Reshaping a nanobody interface with a TonB C-terminal domain-containing protein

The starting design was a 124-residue nanobody that sat against the strands of its target, a TonB C-terminal domain-containing protein, using all three CDR loops and part of its framework. Every structure and outcome described here was computed, and no affinity was measured.

Target sequence: MPVKYLGWLVEIIYLDQSGKITKRRIQVKSIRSGLINADDLLSGQPRTFKESGLLAWLPIKTVGEGA

Starting nanobody: QVQLVESGGGLVQAGGSLTLSCVASGRTSSIDFNGWFRQAPGKEREFVAAIVPSWGSTNYADSVKGRFTISRDDAKNTVYLQMNSLKPEETAVYYCAAGLDLSSSGYWRGIIYWGQGTQVTVSS

Structure prediction before any mutation:
């Protein structure tokens, strides 16, 4: 995922290490060292995603920094 | 339910090309994601390519970028994987996958369908 999406609301399709595929909306907090730290908007909880499990992404909007 | 049937696998020399097809039948209007994965003997299954038609987007594993192309023909309910400049290490069983949206809110969880796989063998 491009670093320009820091602070964005992004919809992702993600493959976890257990082999499950999910579609979820996240607010991107950091992108570093092959890891994406984000808030999962459905649960409201922070989560870490591996870039290697990120199958697709769709940026929706920036939050607080797009102006 | 969705059924997926892969075809187009076979033996090809290194540097050659091959096109895989995946025909979907059943509840195909609910498909929100299509993907190709592969598994070599003794290795874990790995992601190859994805297409999300409603997003107008495709994504590829770094190892195949610029050589492989995923595409979809909606009229035929068929997903393709064009593989060019094939390498011996790409010998694997290739699996088609389809993800279905079960949530009215746009969240998609827990339903993924897999084909039976098609063998691709790349000789040196």
């Amino acid at each position: 995922m491009p670093v320009k999406y820091l602070g964005w609301l992004v919809e992702i399709i993600y493959l976890d290490q257990s082999g499950k595929i999910t579609k979820r909306r996240i607010q991107v907090k950091s992108i570093r060292s092959g890891l994406i730290n984000a808030d999962d908007l459905l649960s409201g909880q922070p989560r870490t995603f591996k870039e290697s499990g990120l199958l697709a992404w769709l940026p929706i909007k920036t939050v607080g920094e797009g102006a | 339910q969705v059924q997926l049937v892969e075809s187009g696998g076979g033996l090809v020399q290194a540097g050659g090309s091959l096109t895989l097809s995946c025909v979907a039948s059943g509840r195909t209007s609910s498909i929100d994601f299509n993907g190709w994965f592969r598994q070599a003997p003794g290795k874990e299954r790995e992601f190859v390519a994805a297409i999300v038609p409603s997003w107008g987007s495709t994504n590829y594993a770094d190892s195949v970028k610029g050589r492989f192309t995923i595409s979809r023909d909606d009229a035929k309910n068929t997903v393709y994987l064009q593989m060019n400049s094939l390498k011996p290490e790409e010998t694997a069983v290739y699996y088609c996958a389809a993800g279905l949206d079960l949530s009215s809110s746009g969240y998609w969880r827990g339903i993924i369908y897999w084909g039976q796989g098609t063998q691709v063998t790349v000789s040196s």

Residues are numbered sequentially along each chain. In CDR1, Phe33 lay against target Ile13, Ile21 and Leu55, while framework Phe37 and Phe47 met target Leu15 and Leu55, respectively. In CDR2, Val52 touched target Ile13, Asn59 hydrogen-bonded to the backbone of target Leu54 and Leu55, and Trp55 covered target Glu11, Ile12, Ile13, Lys23, Ala56, Trp57 and Leu58. In CDR3, Trp108 paired its backbone with that of target Lys23, and Ile112 rested on target Ile21. Each new design was built on and compared with the reference, meaning the best nanobody so far.

The first design, Ala50Tyr/Trp55Leu, was predicted to bind far worse. Ala50 had only grazed target Leu55, whereas Trp55 had spanned a broad patch, and the variant could not be placed reliably. Crowding by tyrosine or loss of the large indole ring could have been responsible.

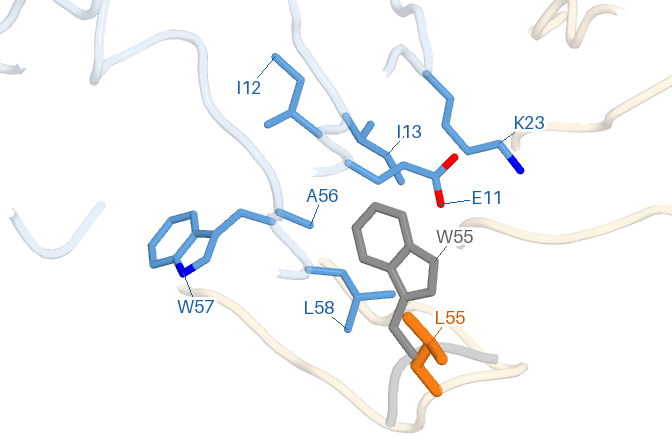
Trp55Leu laid onto the earlier pose, with the old side chain gray, the new one orange and target residues, including Ile13, Trp57 and Leu58, blue. Here and below, any dashes link polar atoms that lie close in one sampled model; a bond that most other predictions lack is treated as absent in the text.

Trp108Tyr was predicted to bind better and became the reference. The tryptophan had leaned on target Lys23 and bonded to its backbone, while the smaller tyrosine only brushed target Thr22. These contacts did not explain the gain.

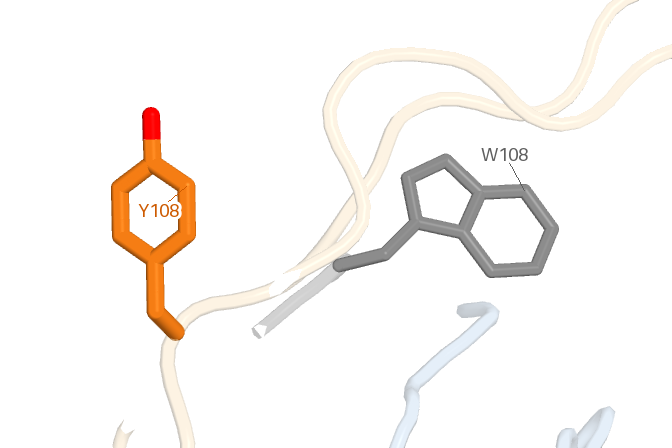
Trp108Tyr, with the old binder laid onto the new pose and no target residue near enough to draw.

With Gly106Pro/Arg109Glu, the modelled interface improved, and both substitutions were carried forward. Arg109 had put a positive charge beside target Lys20, whereas Glu109 formed a salt bridge with that lysine and touched target Thr22. Position 106 traded a light contact with target Leu42 for others around target Glu11 and Lys23 to Arg25. Turning repulsion into attraction was a plausible cause, though proline may also have helped by stiffening CDR3.

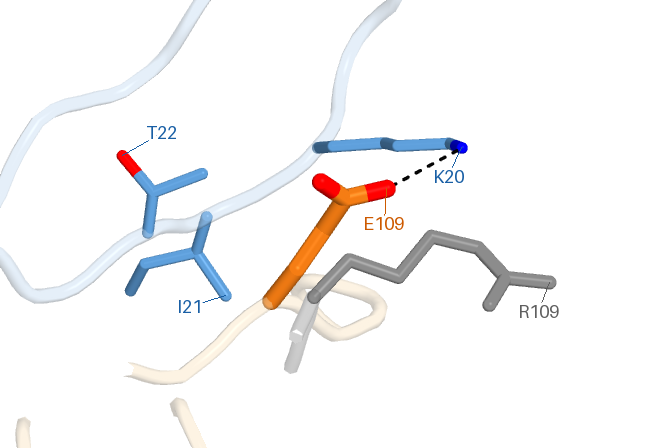
Arg109Glu beside target Lys20, Ile21 and Thr22.

Trp55Leu/Pro106Arg was predicted to be very damaging. Of the patch under the tryptophan, leucine reached only target Leu58, and Arg106 made just a glancing contact with target Leu42. Binder Leu102 also left target Ile21. The shrunken CDR2 footprint was a likely cause, but an arginine near the target's basic stretch, Lys23 to Arg25, may have added to it.

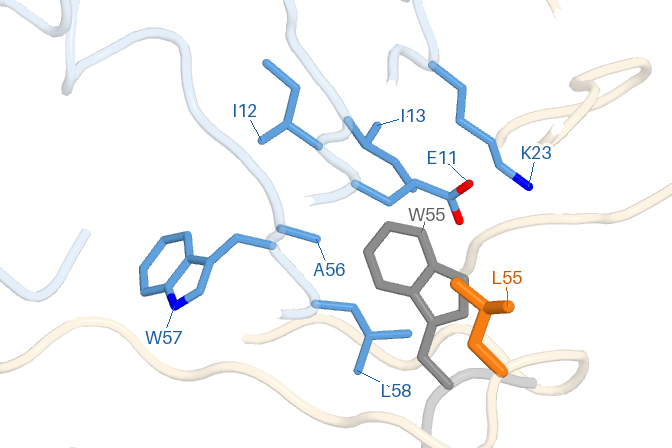
Trp55Leu among target Glu11, Ile13, Trp57 and Leu58.

Ser105Tyr/Ile112Val was predicted to bind worse. Ser105 had made a hydrogen bond involving backbone with target Lys23, and Tyr105 instead bonded to and lay along target Arg25. Valine, one carbon smaller than isoleucine, kept target Ile21 but lost target Leu15. The new polar contact may not have repaid the lost packing.

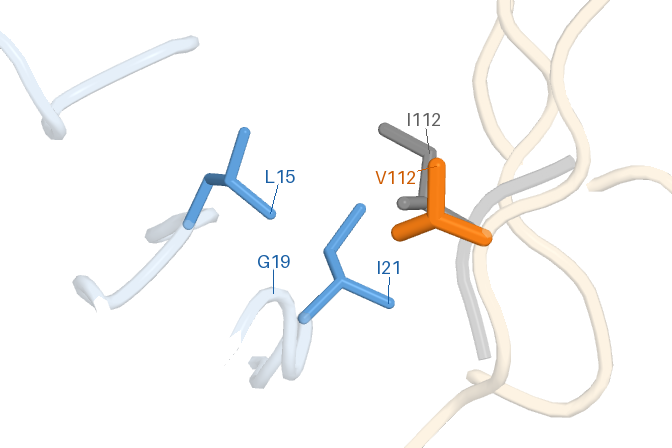
Ile112Val with target Leu15, Gly19 and Ile21.

Tyr107Asp/Gly110Ser was predicted to be tolerated, without displacing the reference. Asp107 stayed on target Leu42 and took over a backbone bond to target Lys23 that Tyr108 made in the reference, but it gave up packing on target Arg24 and approached the like charge of target Asp40. Ser110 preserved glycine's backbone pairing with target Ile21. Gains and losses seemed to cancel.

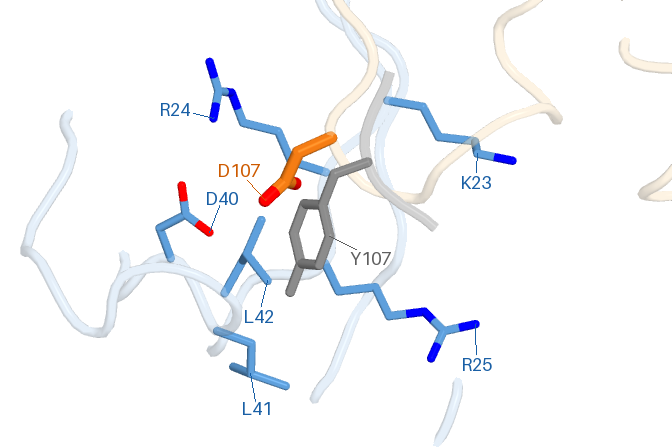
Tyr107Asp near target Lys23, Arg24, Asp40 and Leu42.

The substitutions Pro106Ala/Ile112Gly made the modelled interface deteriorate sharply. Ala106 gained a backbone bond to target Arg25, which proline had only skimmed. However, Gly112 had no side chain to cover target Leu15 and Ile21, and binder Leu102 also lost its hold on the latter. As with valine, trimming position 112 probably cost hydrophobic packing.

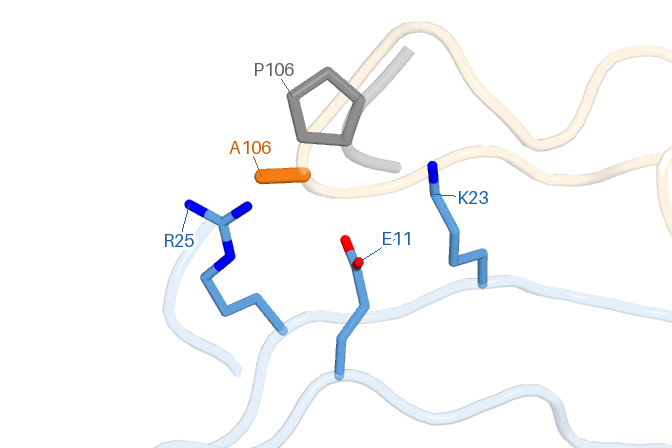
Pro106Ala with target Glu11, Lys23 and Arg25.

Phe33Tyr/Val52Tyr was predicted to bind much worse. Tyr33 hydrogen-bonded to the backbone of target Leu55 but abandoned target Ile13 and Ile21. Tyr52 still met target Ile13, while binder Phe37 came off target Leu15. The added bulk and polarity may have shifted the nanobody on this nonpolar surface, at a cost that new hydrogen bonds could not cover.

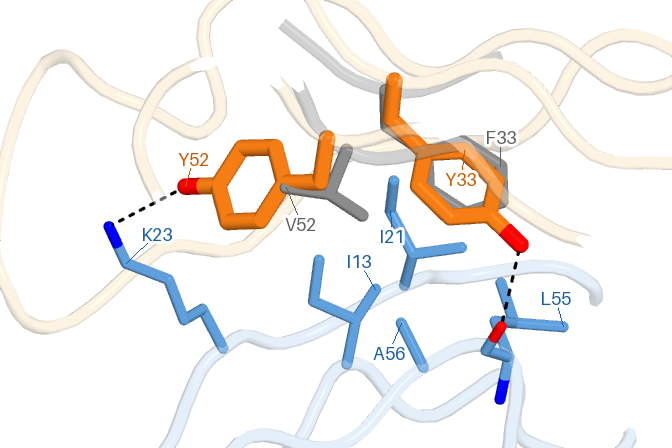
Phe33Tyr/Val52Tyr facing target Ile13, Ile21, Leu55 and Ala56.

For Asn59Ile/Gly99Met, the predicted effect was very harmful. Isoleucine could not reproduce asparagine's hydrogen bond to the backbone of target Leu55, and it touched target Ala56 in place of Trp57. Met99 pressed on target Ile21, which glycine had scarcely reached, but binder Phe33, Phe37 and Val52 each lost a contact. Either a missing polar anchor or an intruding methionine could have unsettled the fit.

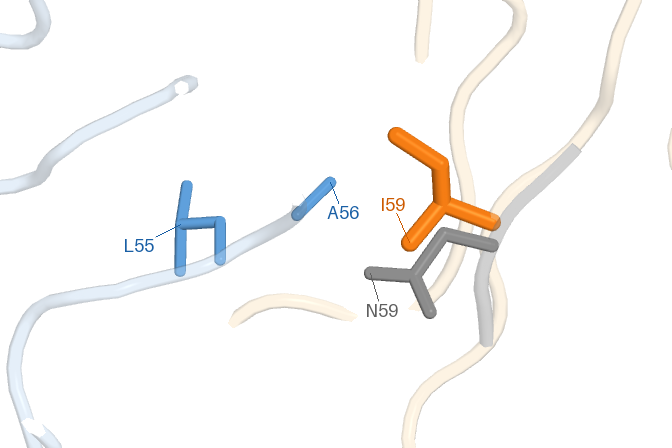
Asn59Ile by target Leu55 and Ala56, with the old binder laid onto the new pose.

Asn59Gly/Leu102Asn was also predicted to bind far worse. Gly59 lost the bond to target Leu55 and the packing on target Trp57. Leu102 had covered target Ile13 and Ile21, whereas the polar Asn102 found no lasting partner. A new salt bridge between binder Asp32 and target Lys23 apparently could not compensate.

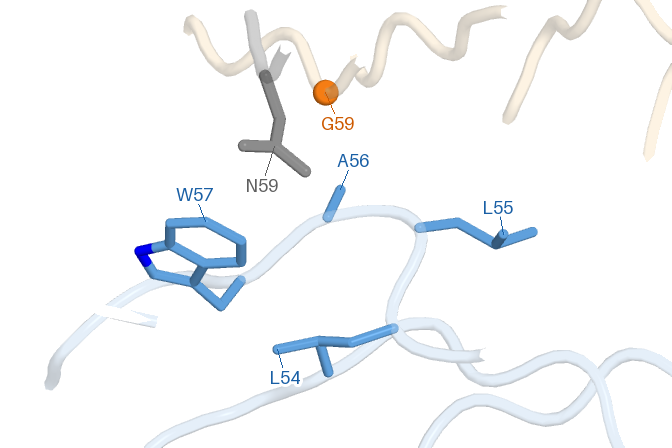
Asn59Gly alongside target Leu54, Leu55, Ala56 and Trp57.

Ser105Thr/Pro106Asn was predicted to be harmless, and the reference stood. Threonine kept serine's hydrogen bond with target Lys23, while Asn106 turned a light touch on target Arg25 into packing and a backbone bond. Proline therefore did not seem essential here.

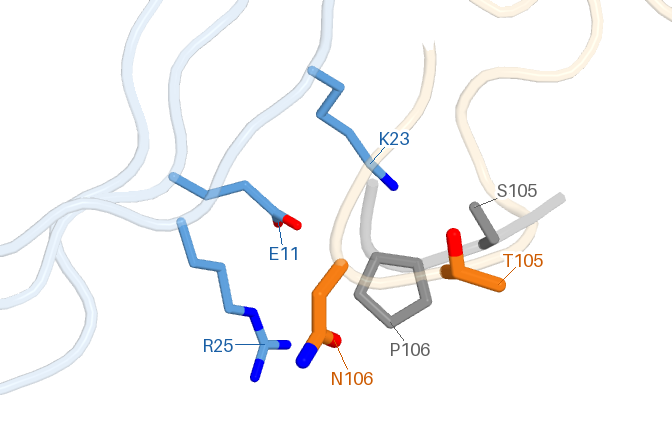
Ser105Thr/Pro106Asn near target Glu11, Lys23 and Arg25.

With Trp55Lys/Tyr107Ile, the modelled interface deteriorated greatly. No dependable pose emerged, so the new contacts were unknown. A flexible, charged lysine was probably a poor replacement for an indole over largely nonpolar residues, although removing the tyrosine from target Arg24 and Leu42 may have contributed.

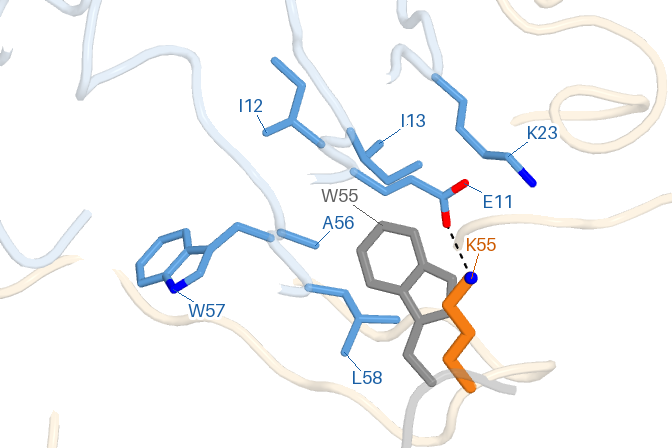
Trp55Lys with target Glu11, Ile13, Trp57 and Leu58.

Phe33Asp/Ile111Asp was predicted to be severely damaging, and it too gave no trustworthy pose. Phe33 had sat among target Ile13, Ile21 and Leu55, and Ile111 had just reached target Ile21. Burying carboxylates against such side chains would strip them of water without supplying polar partners, a likely reason for the result.

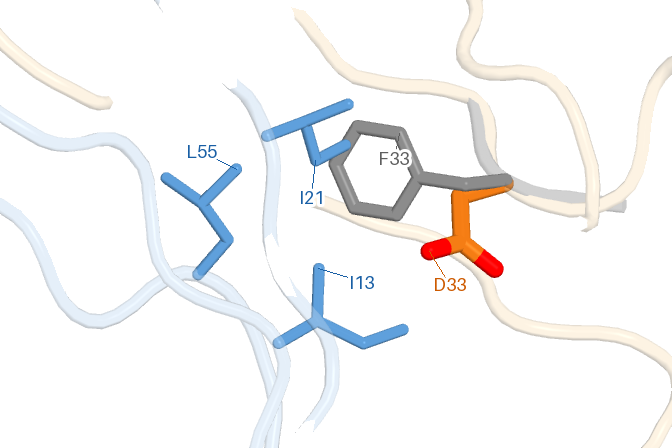
Phe33Asp laid onto the earlier pose, with target Ile13, Ile21 and Leu55.

Trp55Asn, made alone, was predicted to bind far worse. The tryptophan had bridged target Glu11 to Ile13 and Ala56 to Leu58, and with a small amide there the nanobody's placement became uncertain. This design isolated position 55 and suggested that losing the indole had also hurt the earlier pairs.

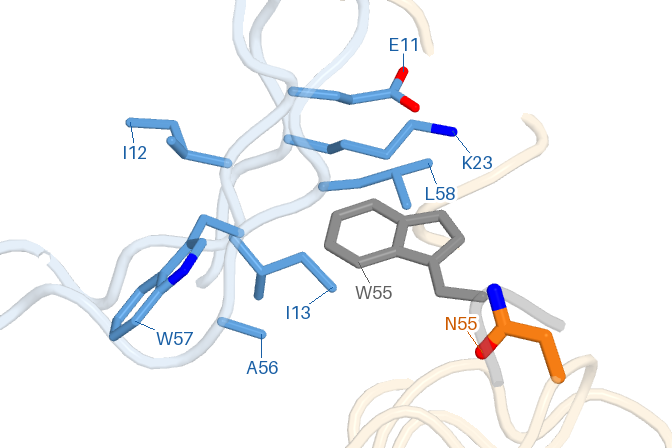
Trp55Asn laid onto the earlier pose, near target Ile13, Ala56, Trp57 and Leu58.

Tyr107Thr/Tyr108Trp was predicted to be harmful. Threonine only skirted target Arg24 and Leu42, where tyrosine had packed. Trp108 kept the backbone pairing with target Lys23 and added packing on it, but binder Ile112 slipped off target Leu15. The result agreed with the earlier preference for tyrosine at 108, though either substitution could have contributed.

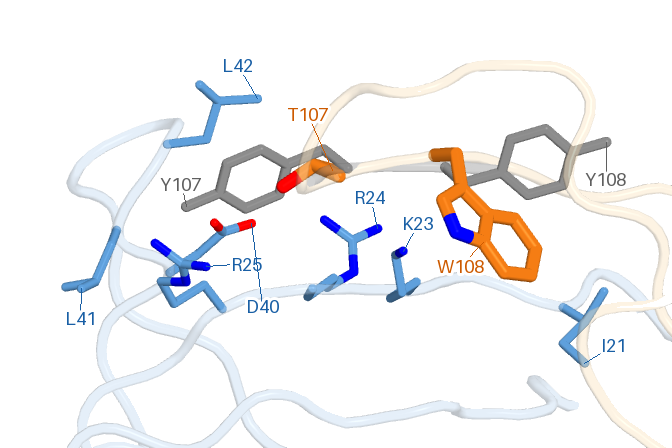
Tyr107Thr/Tyr108Trp among target Lys23, Arg24 and Leu42.

Phe33Ile/Ile111Leu was predicted to be advantageous and became the new reference. Ile33 held target Ile13 and Leu55 but released target Ile21, which Leu111 touched as lightly as its predecessor. Elsewhere, binder Leu102 gained packing on target Thr22 and Lys23, and Tyr108 on target Leu42, while Ser105 and Tyr107 each lost a contact. Changing shape while staying nonpolar may have let CDR3 settle better, but neither substitution could be credited alone.

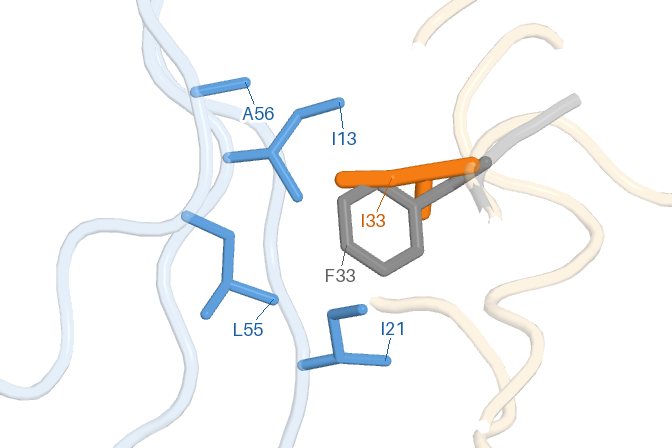
Phe33Ile facing target Ile13, Ile21, Leu55 and Ala56.

Ser57Arg was predicted to bind about as well as the reference and was not kept. Serine had no stable target contact, whereas arginine bonded to the backbone of target Trp57 and lay against target Leu58. The cost of immobilizing a long side chain may have offset these additions.

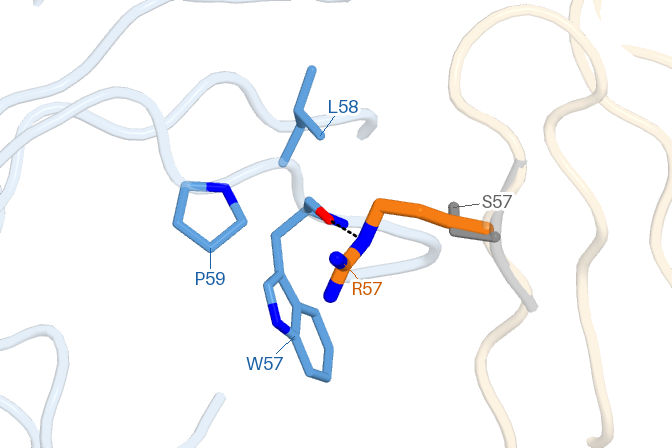
Ser57Arg next to target Trp57, Leu58 and Pro59.

Tyr107Phe/Tyr108Phe was predicted to be tolerated, leaving the reference unchanged. Phe107 packed more closely on target Leu42, while Phe108 let go of it and retained both packing and backbone pairing with target Lys23. The two hydroxyl groups appeared dispensable.

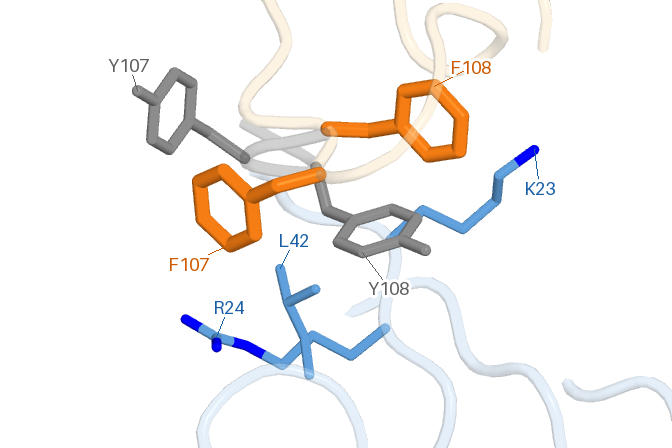
Tyr107Phe/Tyr108Phe with target Lys23, Arg24 and Leu42.

The best design overall carried Phe33Ile/Gly106Pro/Trp108Tyr/Arg109Glu/Ile111Leu. It was predicted to bind far better than the starting nanobody, and its interface was modelled with confidence.

Final nanobody: QVQLVESGGGLVQAGGSLTLSCVASGRTSSIDINGWFRQAPGKEREFVAAIVPSWGSTNYADSVKGRFTISRDDAKNTVYLQMNSLKPEETAVYYCAAGLDLSSSPYYEGLIYWGQGTQVTVSS

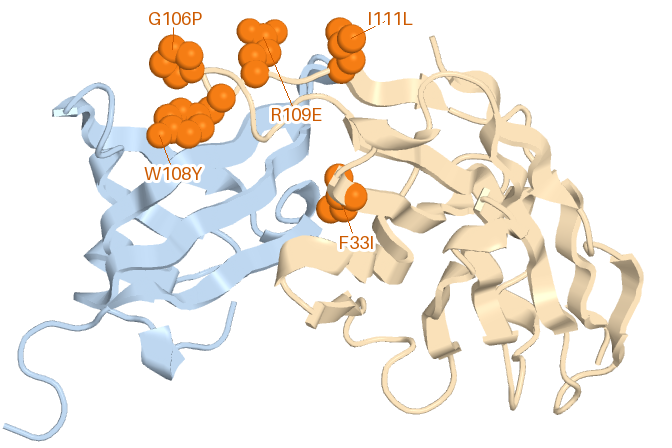
The final complex, with the target pale blue, the binder pale orange and side chains that differ from the start as orange spheres.

The predictions favored a binder that covered the target's hydrophobic strand surface, formed by Ile13, Leu15, Ile21 and Leu55, with nonpolar side chains. Binder Ile33, Phe37, Phe47, Val52, Leu102, Ile112 and Trp114 supplied that cover, and the clearest requirement was the broad ring of Trp55 beside them. Polar contacts came from binder Asn59 bonding to the backbone of target Leu55, and from the backbones of Tyr108 and Gly110 pairing with target Lys23 and Ile21. Tyrosine was favored over tryptophan at 108, and phenylalanine was accepted. Glutamate at 109 appeared to suit target Lys20, although it was never tested alone and the final model showed packing there without the salt bridge.

Binder positions 57, 105, 106, 107 and 110 each accepted some variation. The changes to avoid, mostly inferred from paired substitutions, were replacing Trp55, putting polar or charged groups at 33 or 102, shortening Ile112, removing the amide at 59, and adding bulk at 50, 52 or 99. In these models, an extra hydrogen bond or salt bridge did not make up for lost packing on the central hydrophobic surface.